Biochemist: Which surface of acireductone dioxygenase, an iron-requiring enzyme from Paenibacillus, does this 64-residue minibinder cover?

Target: MAKLRIRGTAEPVEGSAIGIFLEEQGVYYERWEGNHTPFAYDDRLLLTEEEKAELLRIYEHRIADFAKRRGYKQWDIVILSDQTPDMLQKFGSLHYHLDDEVRIVLGGGGVFTIKREDGTGYFELTAVAGDVVVVPARRPHAFRLAEQPQFIVVRLFEGEASSVTYKADDPSFHVN

Starting binder: GPLTEKELARKAYDAYFEAMEEGRRFYRPGGMTRDEKRDIIKDYQDDHDITFTEDDIEIVIKYL

The two are predicted to dock like this:
């Protein structure tokens, strides 16, 4: 289950309030029950094309149905960990995309720090296995690993330019 | 000295992400063709001033 914390508050957002808050922020969220990955947080941190394809085949019907509902055209699978330090550093900086950032979490955990829709601050959304998260187009955000040593994720794309990263500059933003 | 398979796999991931961030490649069902993979590798080599051996390229392809 995803966890949510509004920066500057003492207590996390809990229960049904999480979904209400995310809807207010334009962040799409759903949870897939029974979403288990065969990969643990062990030394298996990089996958061959064949291993990624096999993992995607397990979830293909659910991914394709979700993509059709939302208008996403392509997808891949990646693992982020301490074996991908350049990617972690890049995504850890405040940035945005021109299209939705769409993530289906298969394993591990990640924290999305997302600028509030009204511009008044940030919230942190911790996503774990089974969580489906959409950060809307043009929303400044940053990413870091959660408690888990890796983040195994399906990324979905609206088109060829979906993954292009633009630097965002906000003096009020701080990492962690 | 010679690059290990783990080091080459890491470089494949970097090359893939760089291509995706520049809007040059998208993963799709069925994966990329070998020619598409070689294009990604060539761009990475040029951008990072690296020359892979043919044996290294075969390993990098395995992770793209």
């Amino acid at each position: 289950m995803a966890k949510l914390r509004i920066r500057g508050t003492a207590e996390p957002v809990e229960g049904s309030a999480i979904g209400i808050f995310l809807e207010e922020q334009g962040v799409y969220y759903e949870r897939w029950e029974g979403n288990h990955t065969p990969f643990a947080y062990d030394d298996r941190l990089l996958l061959t094309e064949e291993e990624k394809a096999e993992l995607l085949r397990i979830y293909e019907h659910r991914i394709a149905d979700f993509a059709k509902r939302r208008g996403y055209k392509q997808w891949d699978i990646v693992i982020l960990s301490d074996q991908t330090p350049d990617m972690l550093q890049k995504f850890g900086s405040l940035h945005y995309h021109l299209d939705d950032e769409v993530r289906i979490v298969l394993g591990g955990g990640g924290v999305f720090t997302i600028k509030r829709e009204d511009g008044t601050g940030y919230f942190e959304l911790t996503a774990v296995a089974g969580d489906v998260v959409v950060v809307p187009a043009r929303r400044p955000h940053a990413f870091r690993l959660a408690e888990q040593p890796q983040f195994i994720v399906v990324r979905l794309f609206e088109g060829e330019a979906s993954s292009v990263t633009y630097k965002a500059d906000d003096p009020s933003f701080h990492v962690n | 000295g010679p690059l290990t398979e783990k080091e080459l796999a890491r470089k494949a991931y970097d090359a893939y992400f760089e291509a995706m961030e520049e809007g040059r490649r998208f993963y799709r069902p069925g994966g990329m063709t070998r020619d598409e993979k070689r294009d990604i590798i060539k761009d990475y080599q040029d951008d990072h001033d690296i020359t892979f051996t043919e044996d290294d390229i075969e390993i990098v392809i395995k992770y793209l």

Structural biologist: It covers the target's Leu46 to Glu49 stretch, a hydrophobic patch around Met87 bordered by Asp86 and Lys90, and the region near Phe157. All structures and outcomes here are computed, with nothing measured. The starting binder is our first reference.

Biochemist: The first design has valine in place of both Met20 and Tyr27, and glutamate in place of Arg28. Met20 touches target Phe157 and Ser163; Tyr27 touches target Trp75 and Asp76. Does binding weaken or strengthen?

Structural biologist: It is predicted to weaken. The binder shifts, with Val20 grazing target Lys90 and Val27 meeting target Ser163. Valine may be too short to preserve the original packing.

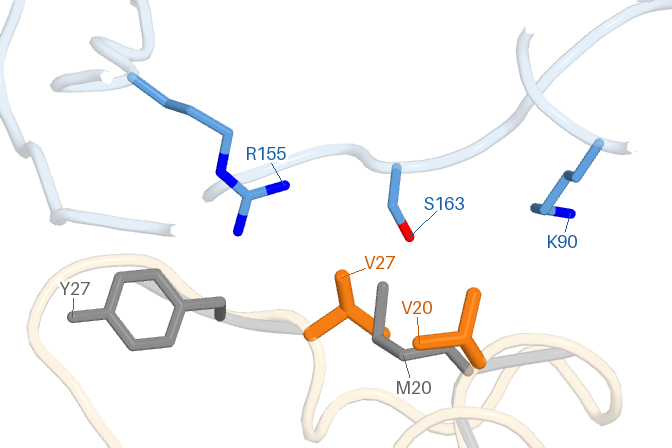
Valine (orange) in place of binder Met20 and Tyr27 (gray, overlaid), with target Lys90, Arg155 and Ser163 in blue. Dashes in these pictures mark polar contacts in a single prediction; the discussion ignores those that don't recur across predictions.

Biochemist: Tyr13, on the binder's first helix, rests against target Leu46 and Thr84 and hydrogen-bonds to the target's Leu47 backbone. Would phenylalanine there help, with histidine in place of Lys6 and Gly23, and lysine in place of Tyr27?

Structural biologist: No, predicted engagement falls sharply, and no reliable complex emerges. Phenylalanine lacks the hydrogen-bonding hydroxyl, though any of these replacements could contribute.

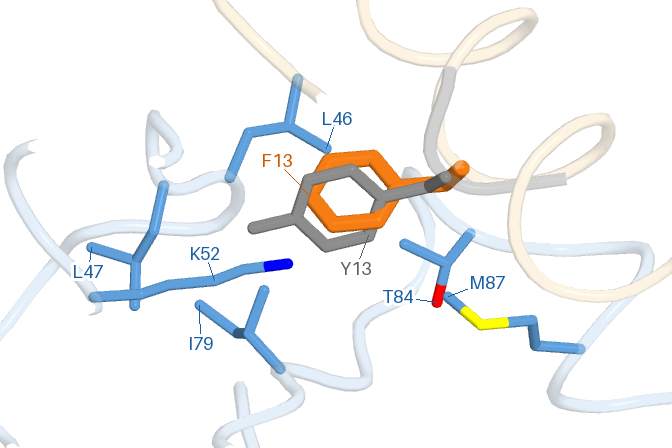
Phenylalanine in place of binder Tyr13, with target Leu46, Leu47 and Thr84.

Biochemist: Phe26 contacts target Phe157 and Glu160; Tyr63 contacts target Leu47 and Thr48. Is binding better or worse with tryptophan and methionine there respectively, aspartate in place of Tyr13, and arginine in place of Leu64?

Structural biologist: Far worse, by prediction, with no dependable placement. Aspartate plausibly suits Tyr13's hydrophobic surroundings poorly.

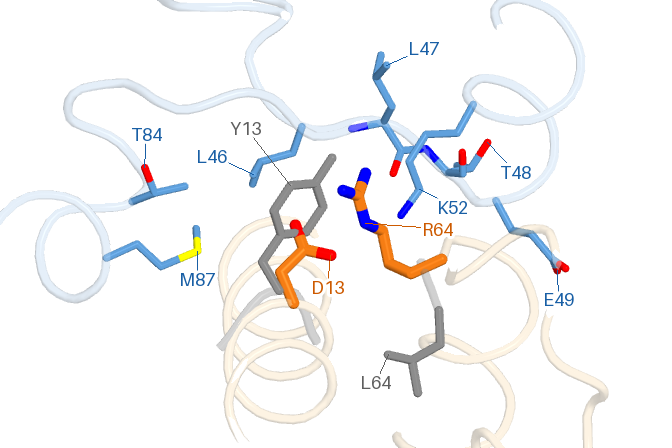
Aspartate and arginine in place of binder Tyr13 and Leu64, overlaid on the reference, with target Leu46 and Glu49.

Biochemist: Asp14 sits near target Asp86, and Glu21 forms a salt bridge with target Lys90. Is affinity lost or gained with leucine, arginine, asparagine and phenylalanine in place of Asp14, Glu21, Tyr27 and Tyr63, respectively?

Structural biologist: Much predicted affinity is lost, and the arrangement is uncertain. Arginine may turn attraction to that lysine into repulsion.

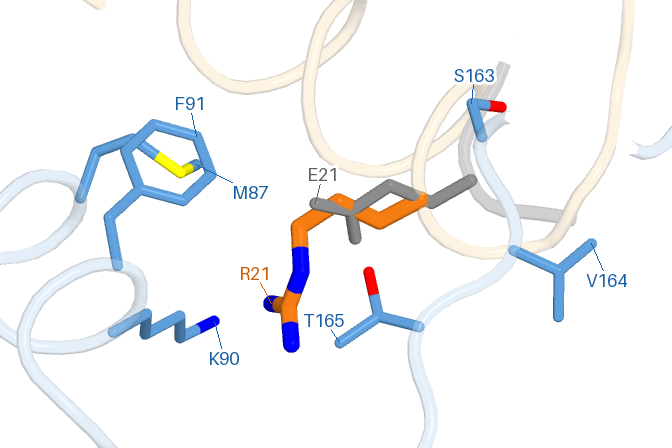
Arginine in place of binder Glu21, with target Lys90 and Phe91.

Biochemist: Characterise the effect of phenylalanine, lysine and threonine in place of the interface residues Tyr13, Glu21 and Phe26.

Structural biologist: Strongly unfavourable in the prediction, which settles on no convincing complex. Losing a hydroxyl, a salt bridge and an aromatic contact together could explain it.

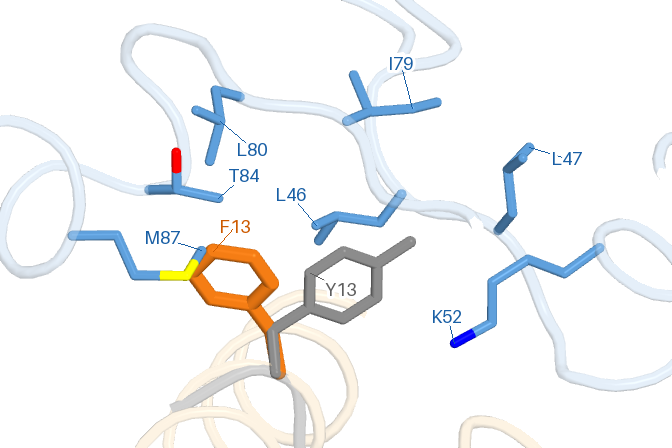
Phenylalanine in place of binder Tyr13, overlaid on the reference, with target Leu46 and Leu47.

Biochemist: Phe17 nestles among target Val78, Leu80, Met87, Phe91 and Arg155. Does aspartate there, with phenylalanine in place of Tyr13 and valine in place of Tyr63, weaken or strengthen binding?

Structural biologist: Modelled binding weakens greatly, leaving no trustworthy orientation. Burying a carboxylate in that largely nonpolar patch is probably costly.

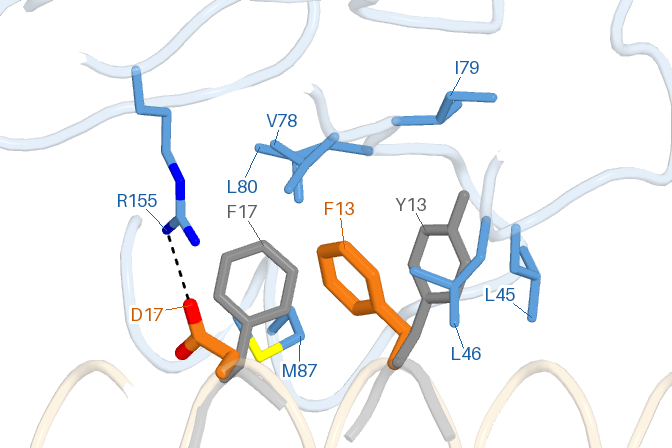
Phenylalanine and aspartate in place of binder Tyr13 and Phe17, with target Leu46, Leu80 and Met87.

Biochemist: Lys37 pairs with target Glu49, while Gly30 has no steady partner. Would arginine in place of Tyr27 and Lys37, with lysine in place of Gly30, help?

Structural biologist: No, it is expected to hinder engagement. Arg37 keeps the salt bridge, but Arg27 moves to target Gln74, and binder Arg10 loses its hydrogen bond to the target's Gln83 backbone. That may outweigh Glu21's new bond to target Thr165.

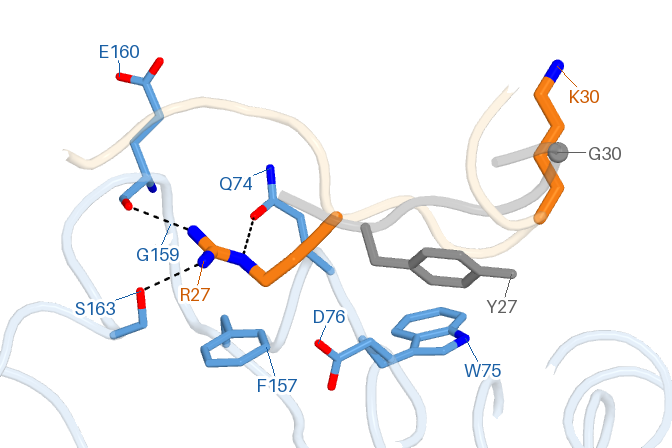
Arginine and lysine in place of binder Tyr27 and Gly30, with target Gln74, Trp75 and Asp76.

Biochemist: Back on the first helix's contact face, is a design with valine, tyrosine and asparagine in place of Tyr13, Phe17 and Glu21 better or worse?

Structural biologist: Worse; predicted binding drops. Val13 and Tyr17 both touch target Met87, but the hydrogen bond to target Leu47 and the bridge to target Lys90 disappear, a likely cost.

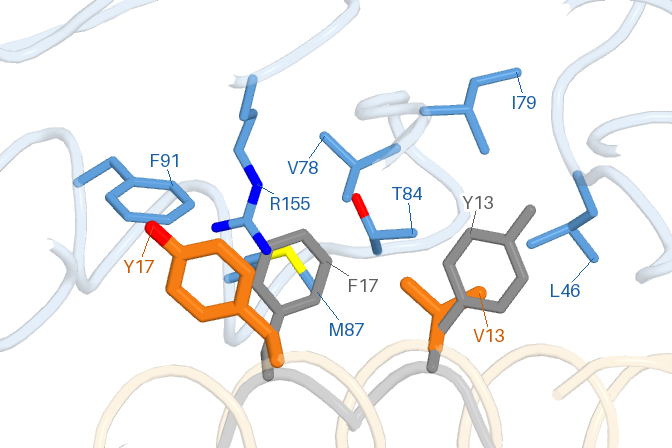
Valine and tyrosine in place of binder Tyr13 and Phe17, with target Thr84, Met87 and Phe91.

Biochemist: Lys62 lies against target Thr48 and bonds backbone to backbone with target Glu49; Glu22 has no lasting contact. Does tyrosine in place of Phe17 and Lys62, with phenylalanine in place of Glu22, lose or gain affinity?

Structural biologist: Computed affinity falls steeply, with no credible placement. Tyr17 still allows a complex in the previous design, so the other replacements may contribute.

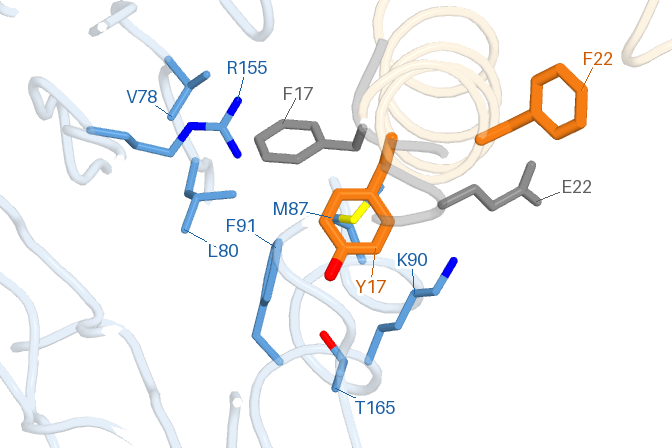
Tyrosine and phenylalanine in place of binder Phe17 and Glu22, with target Met87, Lys90 and Phe91.

Biochemist: Arg10 hydrogen-bonds to target Gln83. What is the effect of proline there, glycine in place of Met20, and arginine in place of Tyr13 and Tyr27?

Structural biologist: Predicted binding suffers badly, and the complex is unresolved. Proline and glycine may destabilise the first helix, besides removing contacting side chains.

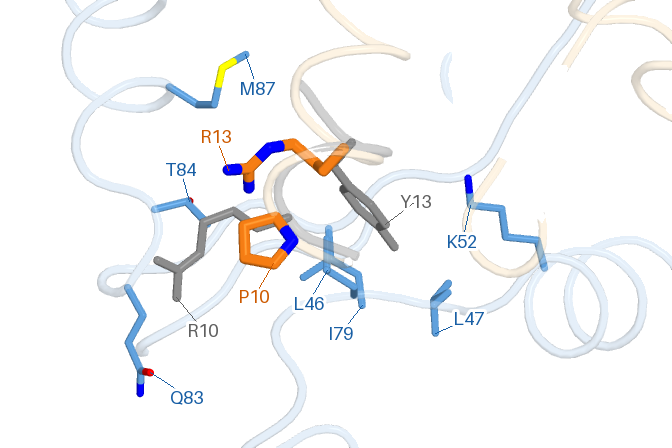
Proline and arginine in place of binder Arg10 and Tyr13, with target Leu46, Gln83 and Thr84.

Biochemist: Do phenylalanine, tyrosine and lysine in place of Tyr13, Met20 and the noncontacting Arg24 weaken or strengthen binding?

Structural biologist: They weaken it in the model. Phe13 meets target Ile79, Leu80 and Thr84, and Tyr20 adds target Arg155. Neither retains its predecessor's hydrogen bond, which may matter more than the new packing.

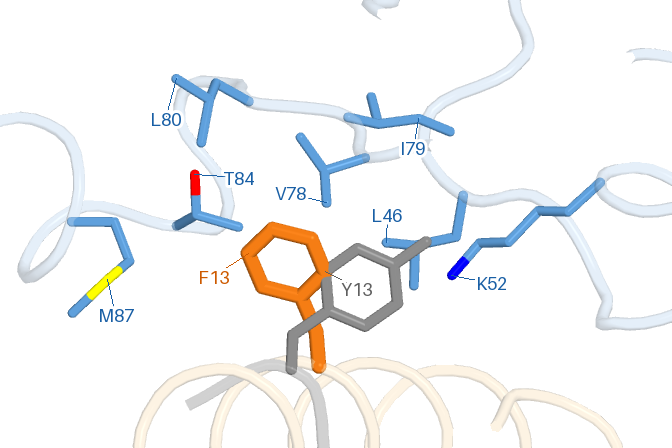
Phenylalanine in place of binder Tyr13, with target Ile79, Leu80 and Thr84.

Biochemist: Lys6 only brushes target Leu46 and Gln83, and Arg25 has no regular partner. Would glutamate, isoleucine and lysine in place of Lys6, Arg25 and Phe26 help?

Structural biologist: No, predicted engagement declines. Lys26 holds no contact, binder Met20 leaves target Phe157, and binder Tyr16 stops packing against target Asp76. Tyr27 reaches target Phe157 but apparently cannot compensate.

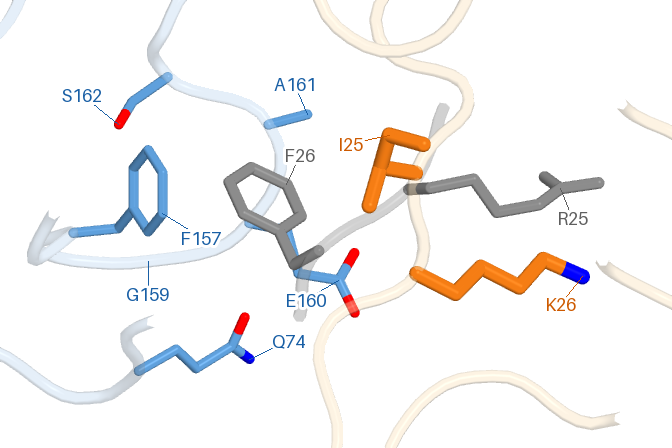
Isoleucine and lysine in place of binder Arg25 and Phe26, with target Phe157 and Glu160.

Biochemist: Is binding better or worse with serine in place of Lys6 and Glu21, tyrosine in place of Met20, and arginine in place of Phe26?

Structural biologist: Worse, as modelled. Ser6 hydrogen-bonds to target Gln83 and Arg26 bridges to target Glu160, but these gains may not repay losing the bridge to target Lys90 and Phe26's ring.

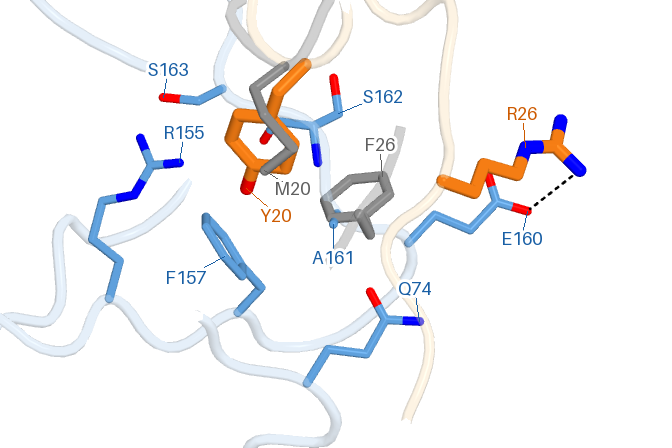
Tyrosine and arginine in place of binder Met20 and Phe26, with target Arg155, Phe157 and Glu160.

Biochemist: Ala9 touches target Leu46. Is affinity lost or gained with tyrosine, alanine, glutamine and aspartate in place of Ala9, Tyr13, Phe26 and Lys37?

Structural biologist: A large loss is predicted, without a reliable arrangement. Two contacting rings vanish, and Asp37 could repel target Glu49.

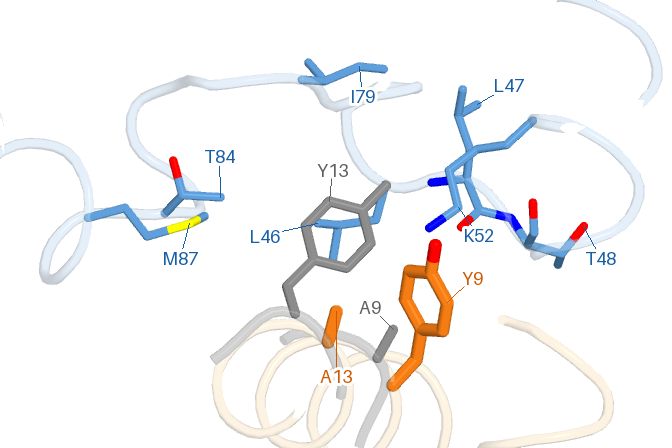
Tyrosine and alanine in place of binder Ala9 and Tyr13, overlaid on the reference, with target Leu46 and Leu47.

Biochemist: Characterise serine, glutamate and alanine in place of binder Asp14, Asp46 and Leu64. The first neighbours target Asp86, the second has no steady contact, and the third grazes target Glu49.

Structural biologist: Strongly favourable for predicted binding, so this becomes the reference. Serine probably relieves repulsion between the aspartates, while Ala64 settles against target Glu49 and hydrogen-bonds through its backbone to target Lys52. Phe17 gains contacts with target Asp86 and Lys90, although Tyr16 leaves target Asp76. No replacement can be credited alone.

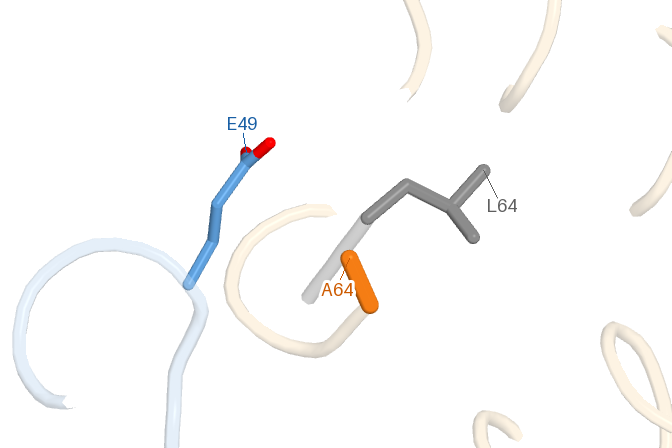
Alanine in place of binder Leu64, with target Glu49.

Biochemist: Does glutamate in place of Pro2, Lys6 and Asp56, with serine in place of Glu22, weaken or strengthen binding? Only Lys6 even brushes the target, at Leu46.

Structural biologist: It strengthens predicted binding, and these replacements join the reference. None touches the target steadily, so contacts do not explain the gain.

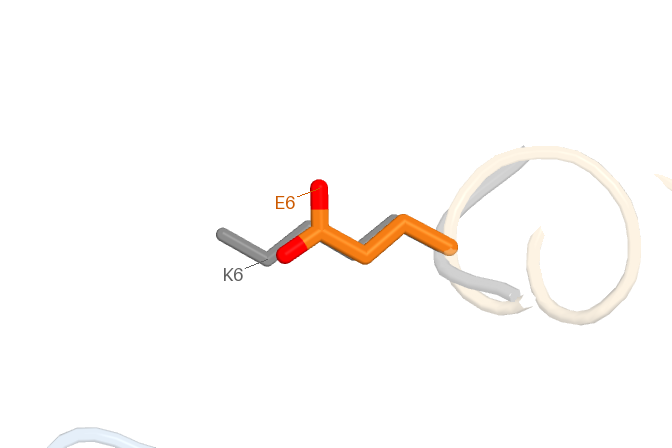
Glutamate in place of binder Lys6, with no target residue near enough to draw.

Biochemist: Tyr13 now also touches target Ile79, and Phe17 lies against target Asp86, Met87 and Lys90. Would phenylalanine, valine, aspartate and serine in place of Tyr13, Phe17, Tyr63 and Ala64 help?

Structural biologist: No, expected engagement is far poorer, with no convincing complex. Removing aromatic packing from two helices at once is a plausible cause.

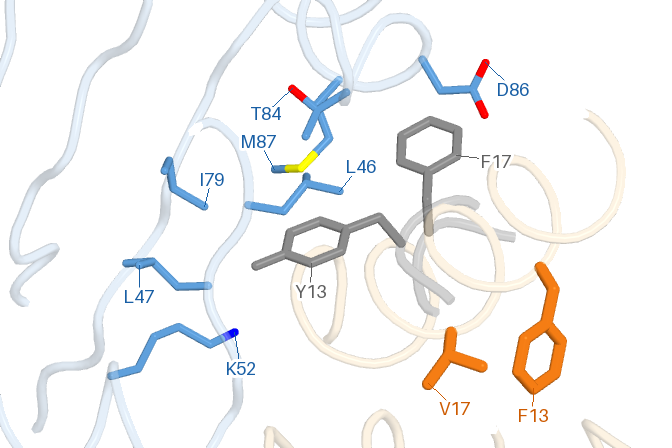
Phenylalanine and valine in place of binder Tyr13 and Phe17, overlaid on the reference, with target Leu46, Ile79 and Met87.

Biochemist: Which design is best overall?

Structural biologist: The current reference, predicted to bind far better than the start. It carries Glu2, Glu6, Ser14, Ser22, Glu46, Glu56 and Ala64: GELTEEELARKAYSAYFEAMESGRRFYRPGGMTRDEKRDIIKDYQEDHDITFTEDEIEIVIKYA

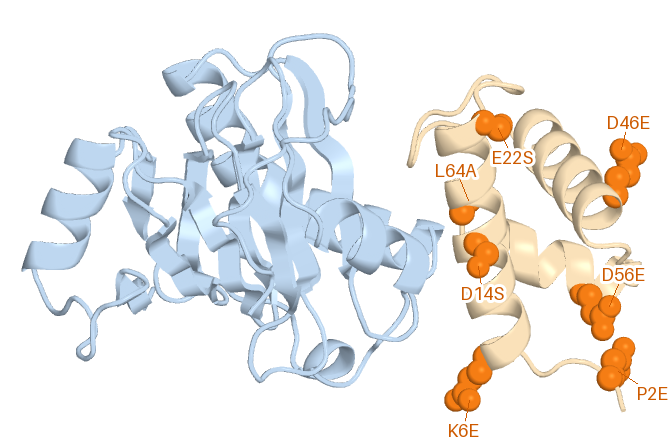
The whole complex, with the target pale blue, the binder pale orange and the replaced side chains as orange spheres.

Biochemist: What does this target want from a binder?

Structural biologist: The predictions favor tyrosine at binder position 13, offering a ring to target Leu46 and a hydrogen bond to the target's Leu47 backbone; phenylalanine at 17, against target Met87; and tyrosine at 63, against target Leu47 and Thr48. Around these, binder Arg10 bonds to target Gln83, an acid at 21 pairs with target Lys90, and a base at 37 pairs with target Glu49. The binder's backbone at 62 and 64 bonds to target Glu49 and Lys52.

They also appear to favor small, neutral side chains at 14 and 64. They disfavor charged or small residues at the aromatic positions, reversed salt bridges and helix breakers. Designs replacing Met20, Phe26 or Tyr27 also fare worse, although those residues are not among the best design's steady contacts. Since replacements always come in groups, each single-position preference remains an inference.